# Fitting a nanobody to the glycine cleavage H-protein of Aerococcus

A surface that mixes nonpolar side chains with charged and polar groups sets a binder two tasks at once. It has to cover the greasy parts closely, and it has to offer partners to the polar groups that it separates from water. The site studied here, on the glycine cleavage H-protein of Aerococcus, posed this problem with tryptophan, isoleucine and alanine lying among aspartates and amides.

Target sequence: MEKVYTDNGLWLTQTADKQVIIGLSKAGQEEFGDISFINYLVDQDLVAGEAFVSIEAEKAVTDILAPLSGKLVGKNEKAEGTPTDLNSDKDNLNWLVAVEPSSAFDPTTFKPEETK

Starting nanobody (VHH): QVQLVESGGGSVQAGGSLRLSCAASGKIGSMNVLGWFRQAPGKEREGVAALRTESGSTYYADSVKGRFTVSLDNAKNTVYLQMNSLKPEDTALYYCAAVKEGGVDPDDAEFYDYWGQGTQVTVSA

Computed backbone of the complex, before any changes:
Amino acid sequence: MEKVYTDNGLWLTQTADKQVIIGLSKAGQEEFGDISFINYLVDQDLVAGEAFVSIEAEKAVTDILAPLSGKLVGKNEKAEGTPTDLNSDKDNLNWLVAVEPSSAFDPTTFKPEETK
Amino acid sequence: QVQLVESGGGSVQAGGSLRLSCAASGKIGSMNVLGWFRQAPGKEREGVAALRTESGSTYYADSVKGRFTVSLDNAKNTVYLQMNSLKPEDTALYYCAAVKEGGVDPDDAEFYDYWGQGTQVTVSA
């Protein structure tokens, strides 16, 4: 599935087995700058509109709001040890969480392209 | 740190069965996703089946759903692919793959870190 985007610097894609991967988009990377620390604020569930991760970066310390609700099924543990992975252009490095969404994922509620 | 070795390939008539095995040198249960891929001559490598070790959930490509079953035996450090009702179009080199990370699309080979050398499956009409 092609990526869709949020205004707060995230990309989302649905996997072949219907999970949703959420990562840090290029727009988010440019807004924050070099990332030095990531702290996950949730263990079990994402709740749309509530913060799920805190990023300490060159330009900001930001709590990022969850773009959908669901069961958290993965965190990027490698990035906790190597936060600069989140500045990579590779999806398998800059992802943040994997989620089993609580309702069917609807990509039309997100942007098909990043905004500047 | 994990080495994967496939076995169990061979030749079989259409309608037959084979079971592929993938033995690991490291602790295979520490991987988050275990997958089977295949590549026929002149075609792209494609995802066949995968298992998420923590939840036990499975994924199958539409072309094999209902015929193939992926499973894990942690005690034997081995992942299996049971292939039933085989068809000539199942002829391919079959690969076992694994990855520690959970944020993966299970049918996308680019997400997998560890790969076996492959075992050949040939299905005659």
């Amino acid at each position: 599935m092609e990526k869709v985007y949020t205004d707060n610097g995230l990309w989302l894609t649905q996997t072949a087995d219907k999970q949703v991967i959420i990562g840090l988009s290029k727009a988010g990377q440019e807004e924050f700058g070099d990332i030095s620390f990531i702290n996950y604020l949730v263990d079990q569930d994402l709740v749309a509109g509530e913060a799920f991760v805190s990023i300490e970066a060159e330009k900001a310390v930001t709590d990022i709001l969850a773009p959908l609700s669901g069961k958290l099924v993965g965190k990027n543990e490698k990035a906790e040890g190597t936060p600069t992975d989140l500045n990579s252009d590779k999806d398998n490095l800059n992802w943040l969480v994997a989620v089993e969404p609580s309702s069917a994922f609807d990509p039309t509620t997100f942007k098909p392209e990043e905004t500047k | 740190q994990v080495q994967l070795v496939e076995s169990g390939g061979g030749s079989v008539q259409a309608g037959g069965s084979l079971r592929l095995s993938c033995a690991a040198s490291g602790k295979i249960g520490s991987m988050n996703v275990l997958g089977w891929f295949r590549q026929a001559p002149g075609k792209e490598r494609e995802g066949v089946a995968a298992l998420r070790t923590e939840s036990g959930s499975t994924y199958y490509a539409d072309s094999v759903k209902g015929r193939f079953t992926v499973s894990l035996d942690n005690a034997k450090n081995t992942v299996y692919l049971q292939m039933n009702s085989l068809k000539p179009e199942d002829t391919a080199l079959y690969y076992c793959a694994a990855v520690k990370e959970g944020g993966v699309d299970p049918d996308d080979a680019e997400f997998y870190d560890y790969w076996g050398q492959g075992t050949q499956v040939t299905v005659s009409a």

None of these nanobodies was made or assayed, so all structures and binding effects are predictions. Each variant was compared with the parent sequence, meaning the best design up to that point. Residues are numbered sequentially along each chain, without an antibody numbering scheme.

## 1. G103D

In the binder's CDR3 loop, G103 lay in light contact with target I21, W95 and A98. When it became aspartate, the modelled interface deteriorated sharply, and no reliable binding pose emerged. A carboxylate was probably hard to accommodate against these nonpolar groups, though the loop may also have needed glycine's flexibility.

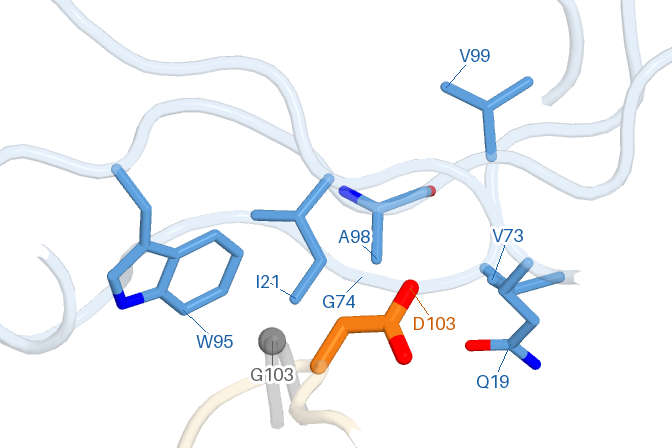
G103D laid onto the parent's pose, with the old residue in gray, the new one in orange and target residues, including I21, W95 and A98, in blue. Each close-up shows one of several predicted models, with close polar atoms joined by dashes; only those that persist from model to model count as bonds in the text.

## 2. G102S

The neighbouring binder residue, G102, grazed target Q19, W95 and A98. With serine here the modelled interface improved, and G102S entered the parent sequence. Serine kept those light contacts and also brushed target V73, G74 and K75, suggesting that a small side chain filled spare room beside that strand.

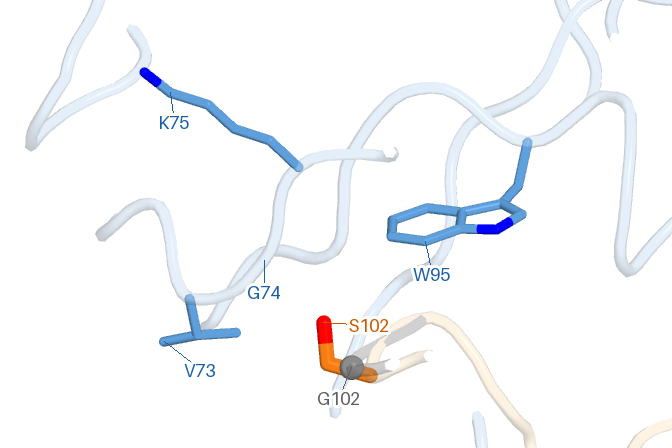
G102S beside target V73, G74, K75 and W95.

## 3. R52M

Methionine replaced R52 in the binder's CDR2, which formed a salt bridge with target D17. The modelled interface deteriorated severely, leaving the nanobody without a dependable placement. Methionine is long and flexible but uncharged, so the loss of the ion pair was the likely cause.

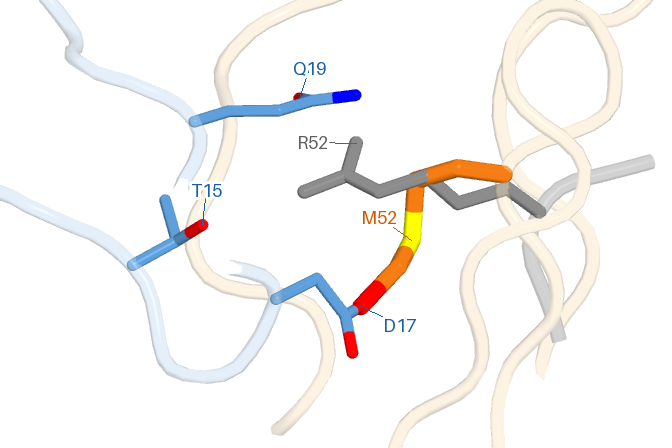
R52M near target T15, D17 and Q19.

## 4. S102Y

Binder S102, which lightly touched target Q19, V73 to K75, W95 and A98, was enlarged to tyrosine. The modelled interface deteriorated, so serine stayed. The ring rested against target V73 and G74, and binder R52 gained packing against target Q19, but binder F111 lost its contact with target I21. The added bulk may have shifted CDR3 out of its earlier fit.

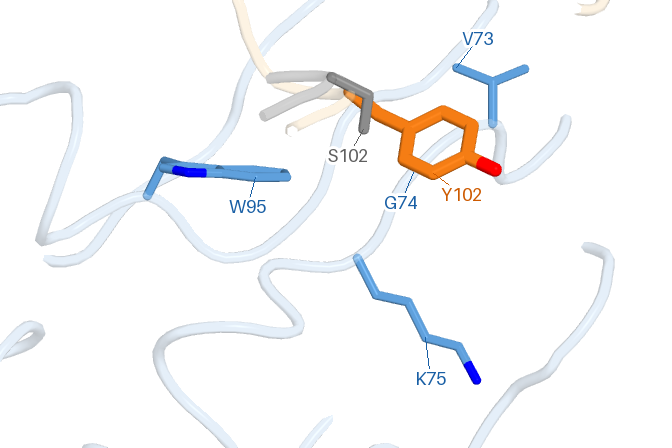
S102Y with target V73, G74, K75 and W95.

## 5. E101L

In CDR3, binder E101 lay against target W95. Changing it to leucine caused a large deterioration of the modelled interface, and no pose could be assigned with confidence. Leucine might seem a natural partner for tryptophan, but the indole also carries a polar NH, and this position apparently called for a polar tip.

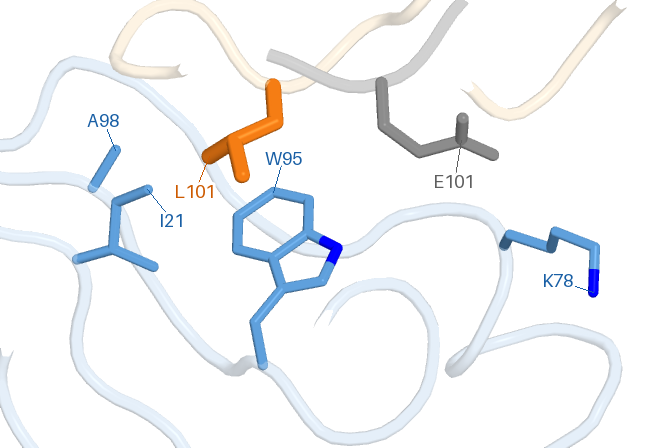
E101L among target I21, K78, W95 and A98.

## 6. R52P

This variant put proline in place of binder R52, the salt-bridge partner of target D17. The modelled interface deteriorated greatly, with no convincing bound arrangement. Proline may have strained the backbone, but the simplest explanation covering both it and methionine was the missing positive charge.

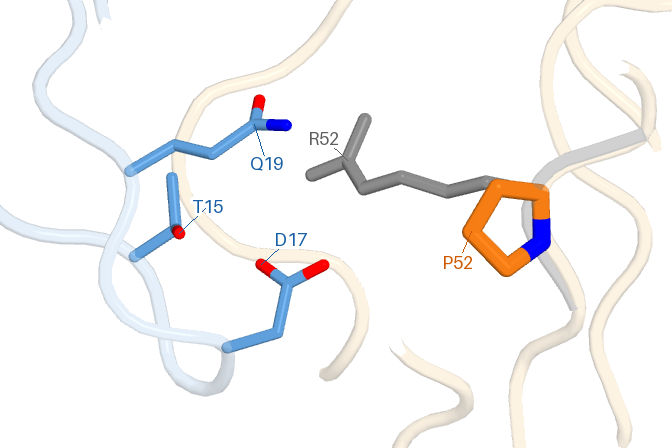
R52P overlaid on the parent's pose, near target T15, D17 and Q19.

## 7. P106R

Binder P106, a CDR3 residue resting on target D17, was mutated to arginine. A steep deterioration of the modelled interface followed, and the variant had no trustworthy pose. A nearby acid does not guarantee a salt bridge, and proline's compact, rigid ring may have been holding the loop in shape.

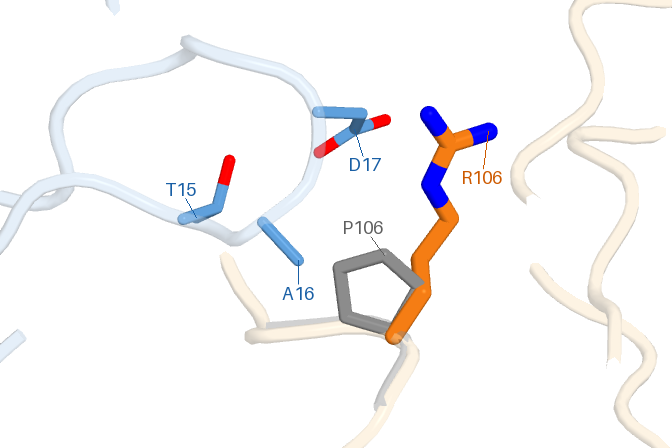
P106R superimposed on the parent's pose, beside target T15, A16 and D17.

## 8. F111Y

Further along CDR3, binder F111 sat against target I21, D91 and N92. Adding a hydroxyl to make tyrosine left the modelled interface essentially unchanged, and the parent sequence was retained. Of those target partners, tyrosine kept only N92, while binder R52 gained packing against target Q19. These shifts may have roughly cancelled.

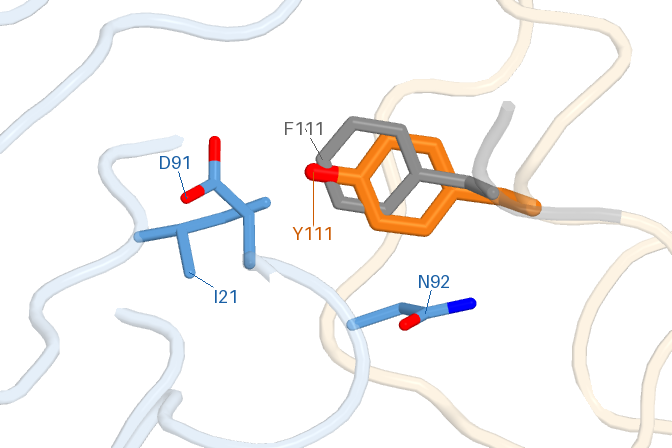
F111Y with target I21, D91 and N92.

## 9. F111W

The same binder phenylalanine, in contact with target I21, D91 and N92, was next replaced by tryptophan. The modelled interface improved greatly, and F111W was carried forward. The indole preserved the existing contacts and reached target W11 and W95 as well. Its broader face probably covered nonpolar surface that the single rings of phenylalanine and tyrosine could not span.

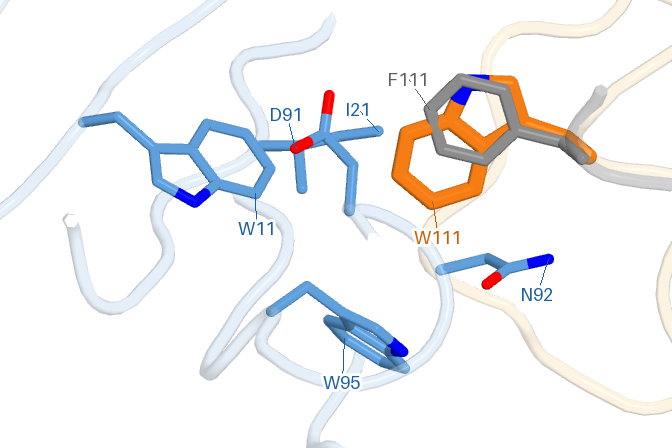
F111W among target W11, I21, D91, N92 and W95.

## 10. V104H

Histidine was substituted for binder V104, which skimmed target T15 and I21 from CDR3. The modelled interface deteriorated sharply. Histidine made the same faint contacts, but binder E101 lost its packing against target W95, as did binder W111 against target W11. The larger, more polar residue seemed to disturb the rest of the loop.

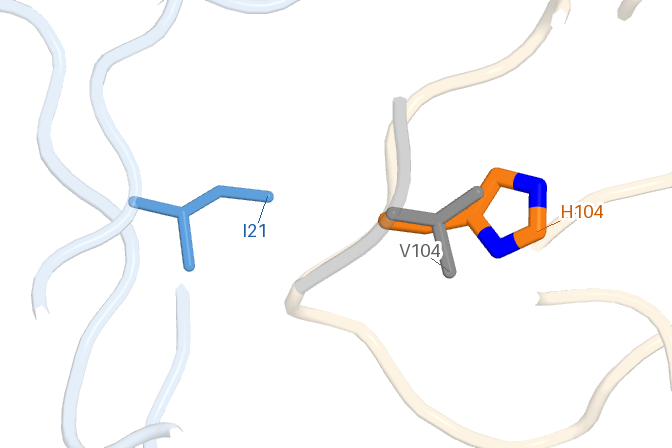
V104H beside target I21.

## 11. G103S

Binder G103, just touching target I21, W95 and A98, was changed to serine. The result was a severe deterioration of the modelled interface. Serine pressed against target W95, while in the binder's CDR2, R52 lost a hydrogen bond to target Q19 and Y59 lost contact with target D17. Even a small, neutral side chain may have been enough to alter how the nanobody sat.

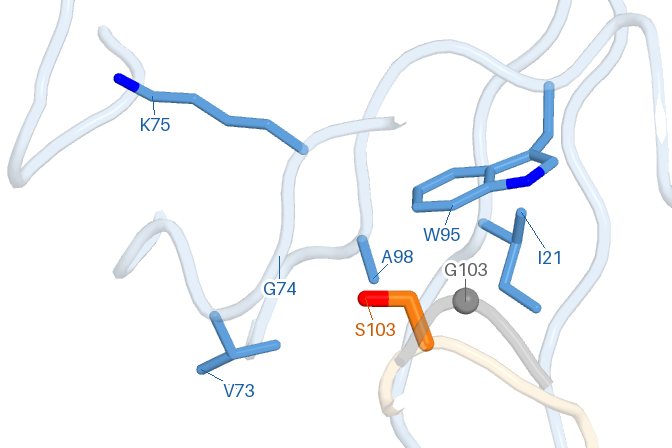
G103S with target I21, V73, G74, K75, W95 and A98.

## 12. D105P

In CDR3, binder D105 leaned on target T15 and hydrogen-bonded to the backbone of target A16. With proline in its place the modelled interface held about level, and the mutation was not adopted. Proline contacted target T15 and I21, and binder S102 gained a hydrogen bond to the backbone of target V73. These gains plausibly offset the loss of aspartate's hydrogen bond and of packing by binder D107 and W111 against target A16 and W11, respectively.

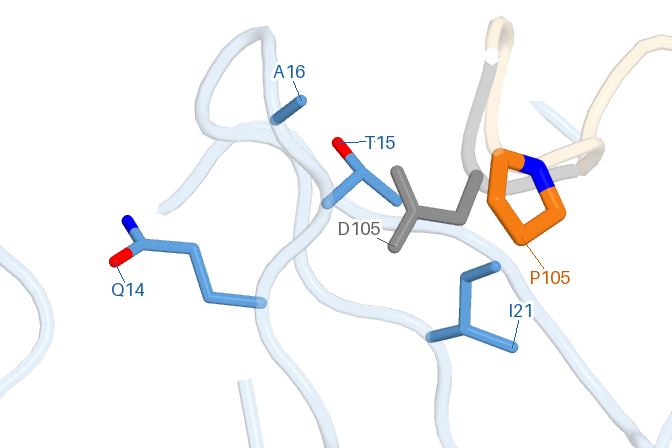
D105P near target Q14, T15, A16 and I21.

## 13. E101Q

Binder E101, lying against target W95, was exchanged for its amide counterpart, glutamine. The modelled interface improved, and this variant became the parent sequence. Glutamine kept the packing and added hydrogen bonds to target W95 and the backbone of target N92. An amide can donate hydrogen bonds as well as accept them, which probably explained its advantage over both glutamate and leucine.

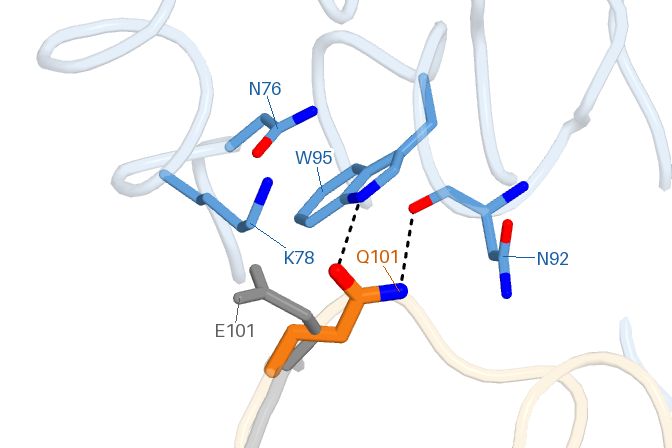
E101Q with target N76, K78, N92 and W95.

## 14. G103E

Glutamate took the place of binder G103, which lightly met target I21, W95 and A98. The modelled interface deteriorated heavily. The new side chain lay against target G74, W95 and A98, and binder P106 gained contact with target A16. However, binder Q101 lost its hydrogen bonds, binder R52 lost its bond to target Q19, and binder E110 came close to the similarly charged target D91. With aspartate and serine also faring badly, position 103 appeared to need glycine's small size or backbone freedom.

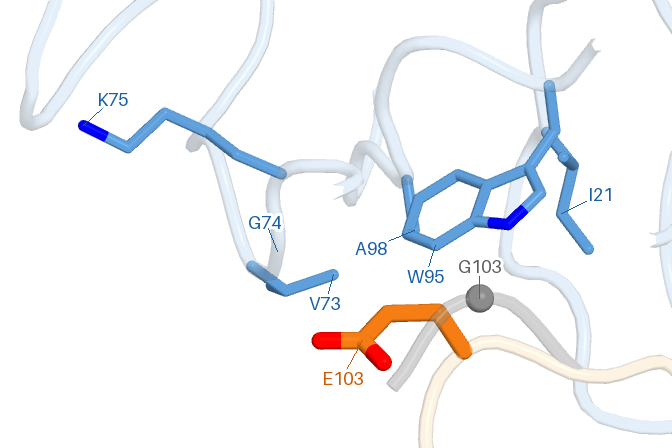
G103E among target I21, V73, G74, K75, W95 and A98.

## 15. W111I

Binder W111, which spanned target W11, I21, D91, N92 and W95, was reduced to isoleucine. The modelled interface deteriorated drastically, so tryptophan remained. Isoleucine made no lasting target contact, and the backbone of binder E110 lost its hydrogen bond to target N92, although binder R52 gained packing against target Q19. Hydrophobicity was apparently insufficient without the reach of an aromatic ring.

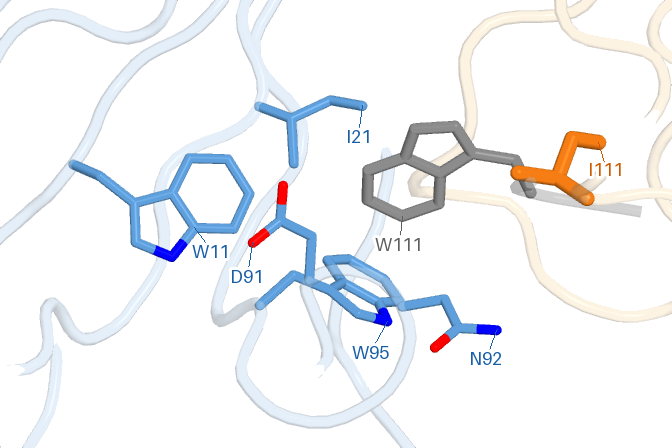
W111I with target W11, I21, D91, N92 and W95.

## What this target wants from a binder

The best design combined G102S, F111W and E101Q. Its modelled interface was confidently predicted and greatly improved over that of the starting nanobody.

Final sequence: QVQLVESGGGSVQAGGSLRLSCAASGKIGSMNVLGWFRQAPGKEREGVAALRTESGSTYYADSVKGRFTVSLDNAKNTVYLQMNSLKPEDTALYYCAAVKQSGVDPDDAEWYDYWGQGTQVTVSA

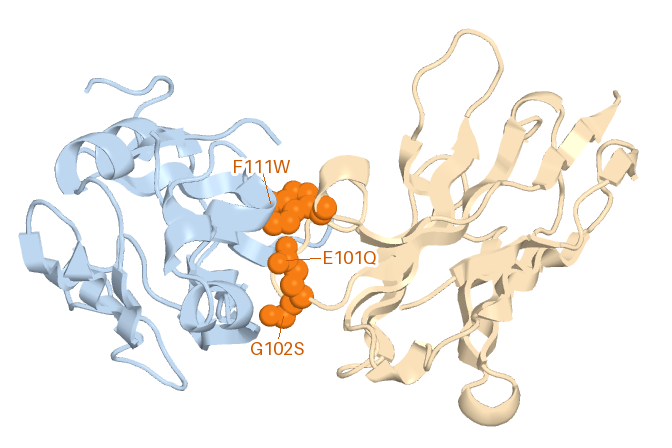
The whole final complex, with the target in pale blue, the binder in pale orange and the side chains introduced by E101Q, G102S and F111W as orange spheres.

The predictions favored an interface carried mainly by CDR3. Binder position 111 did best with a broad aromatic side chain, tryptophan, reaching target W11, I21 and W95. Binder position 101 suited a neutral amide able to hydrogen-bond with target N92 and W95. Next to it, the preferred residues were a small serine at 102 and glycine at 103. From CDR2, the predictions favored a positively charged arginine at 52 opposite target D17, with binder Y59, D105, P106 and D107 covering the target stretch from T15 to D17.

The changes to avoid in the binder, according to the predictions, were adding a side chain at 103, removing the charge at 52, and placing an aliphatic residue at 101 or 111. Bulkier replacements at 102, 104 and 106 were also disfavored, whereas proline at 105 was tolerated. Added contact tended to improve the modelled interface only when the packing and hydrogen bonds elsewhere survived.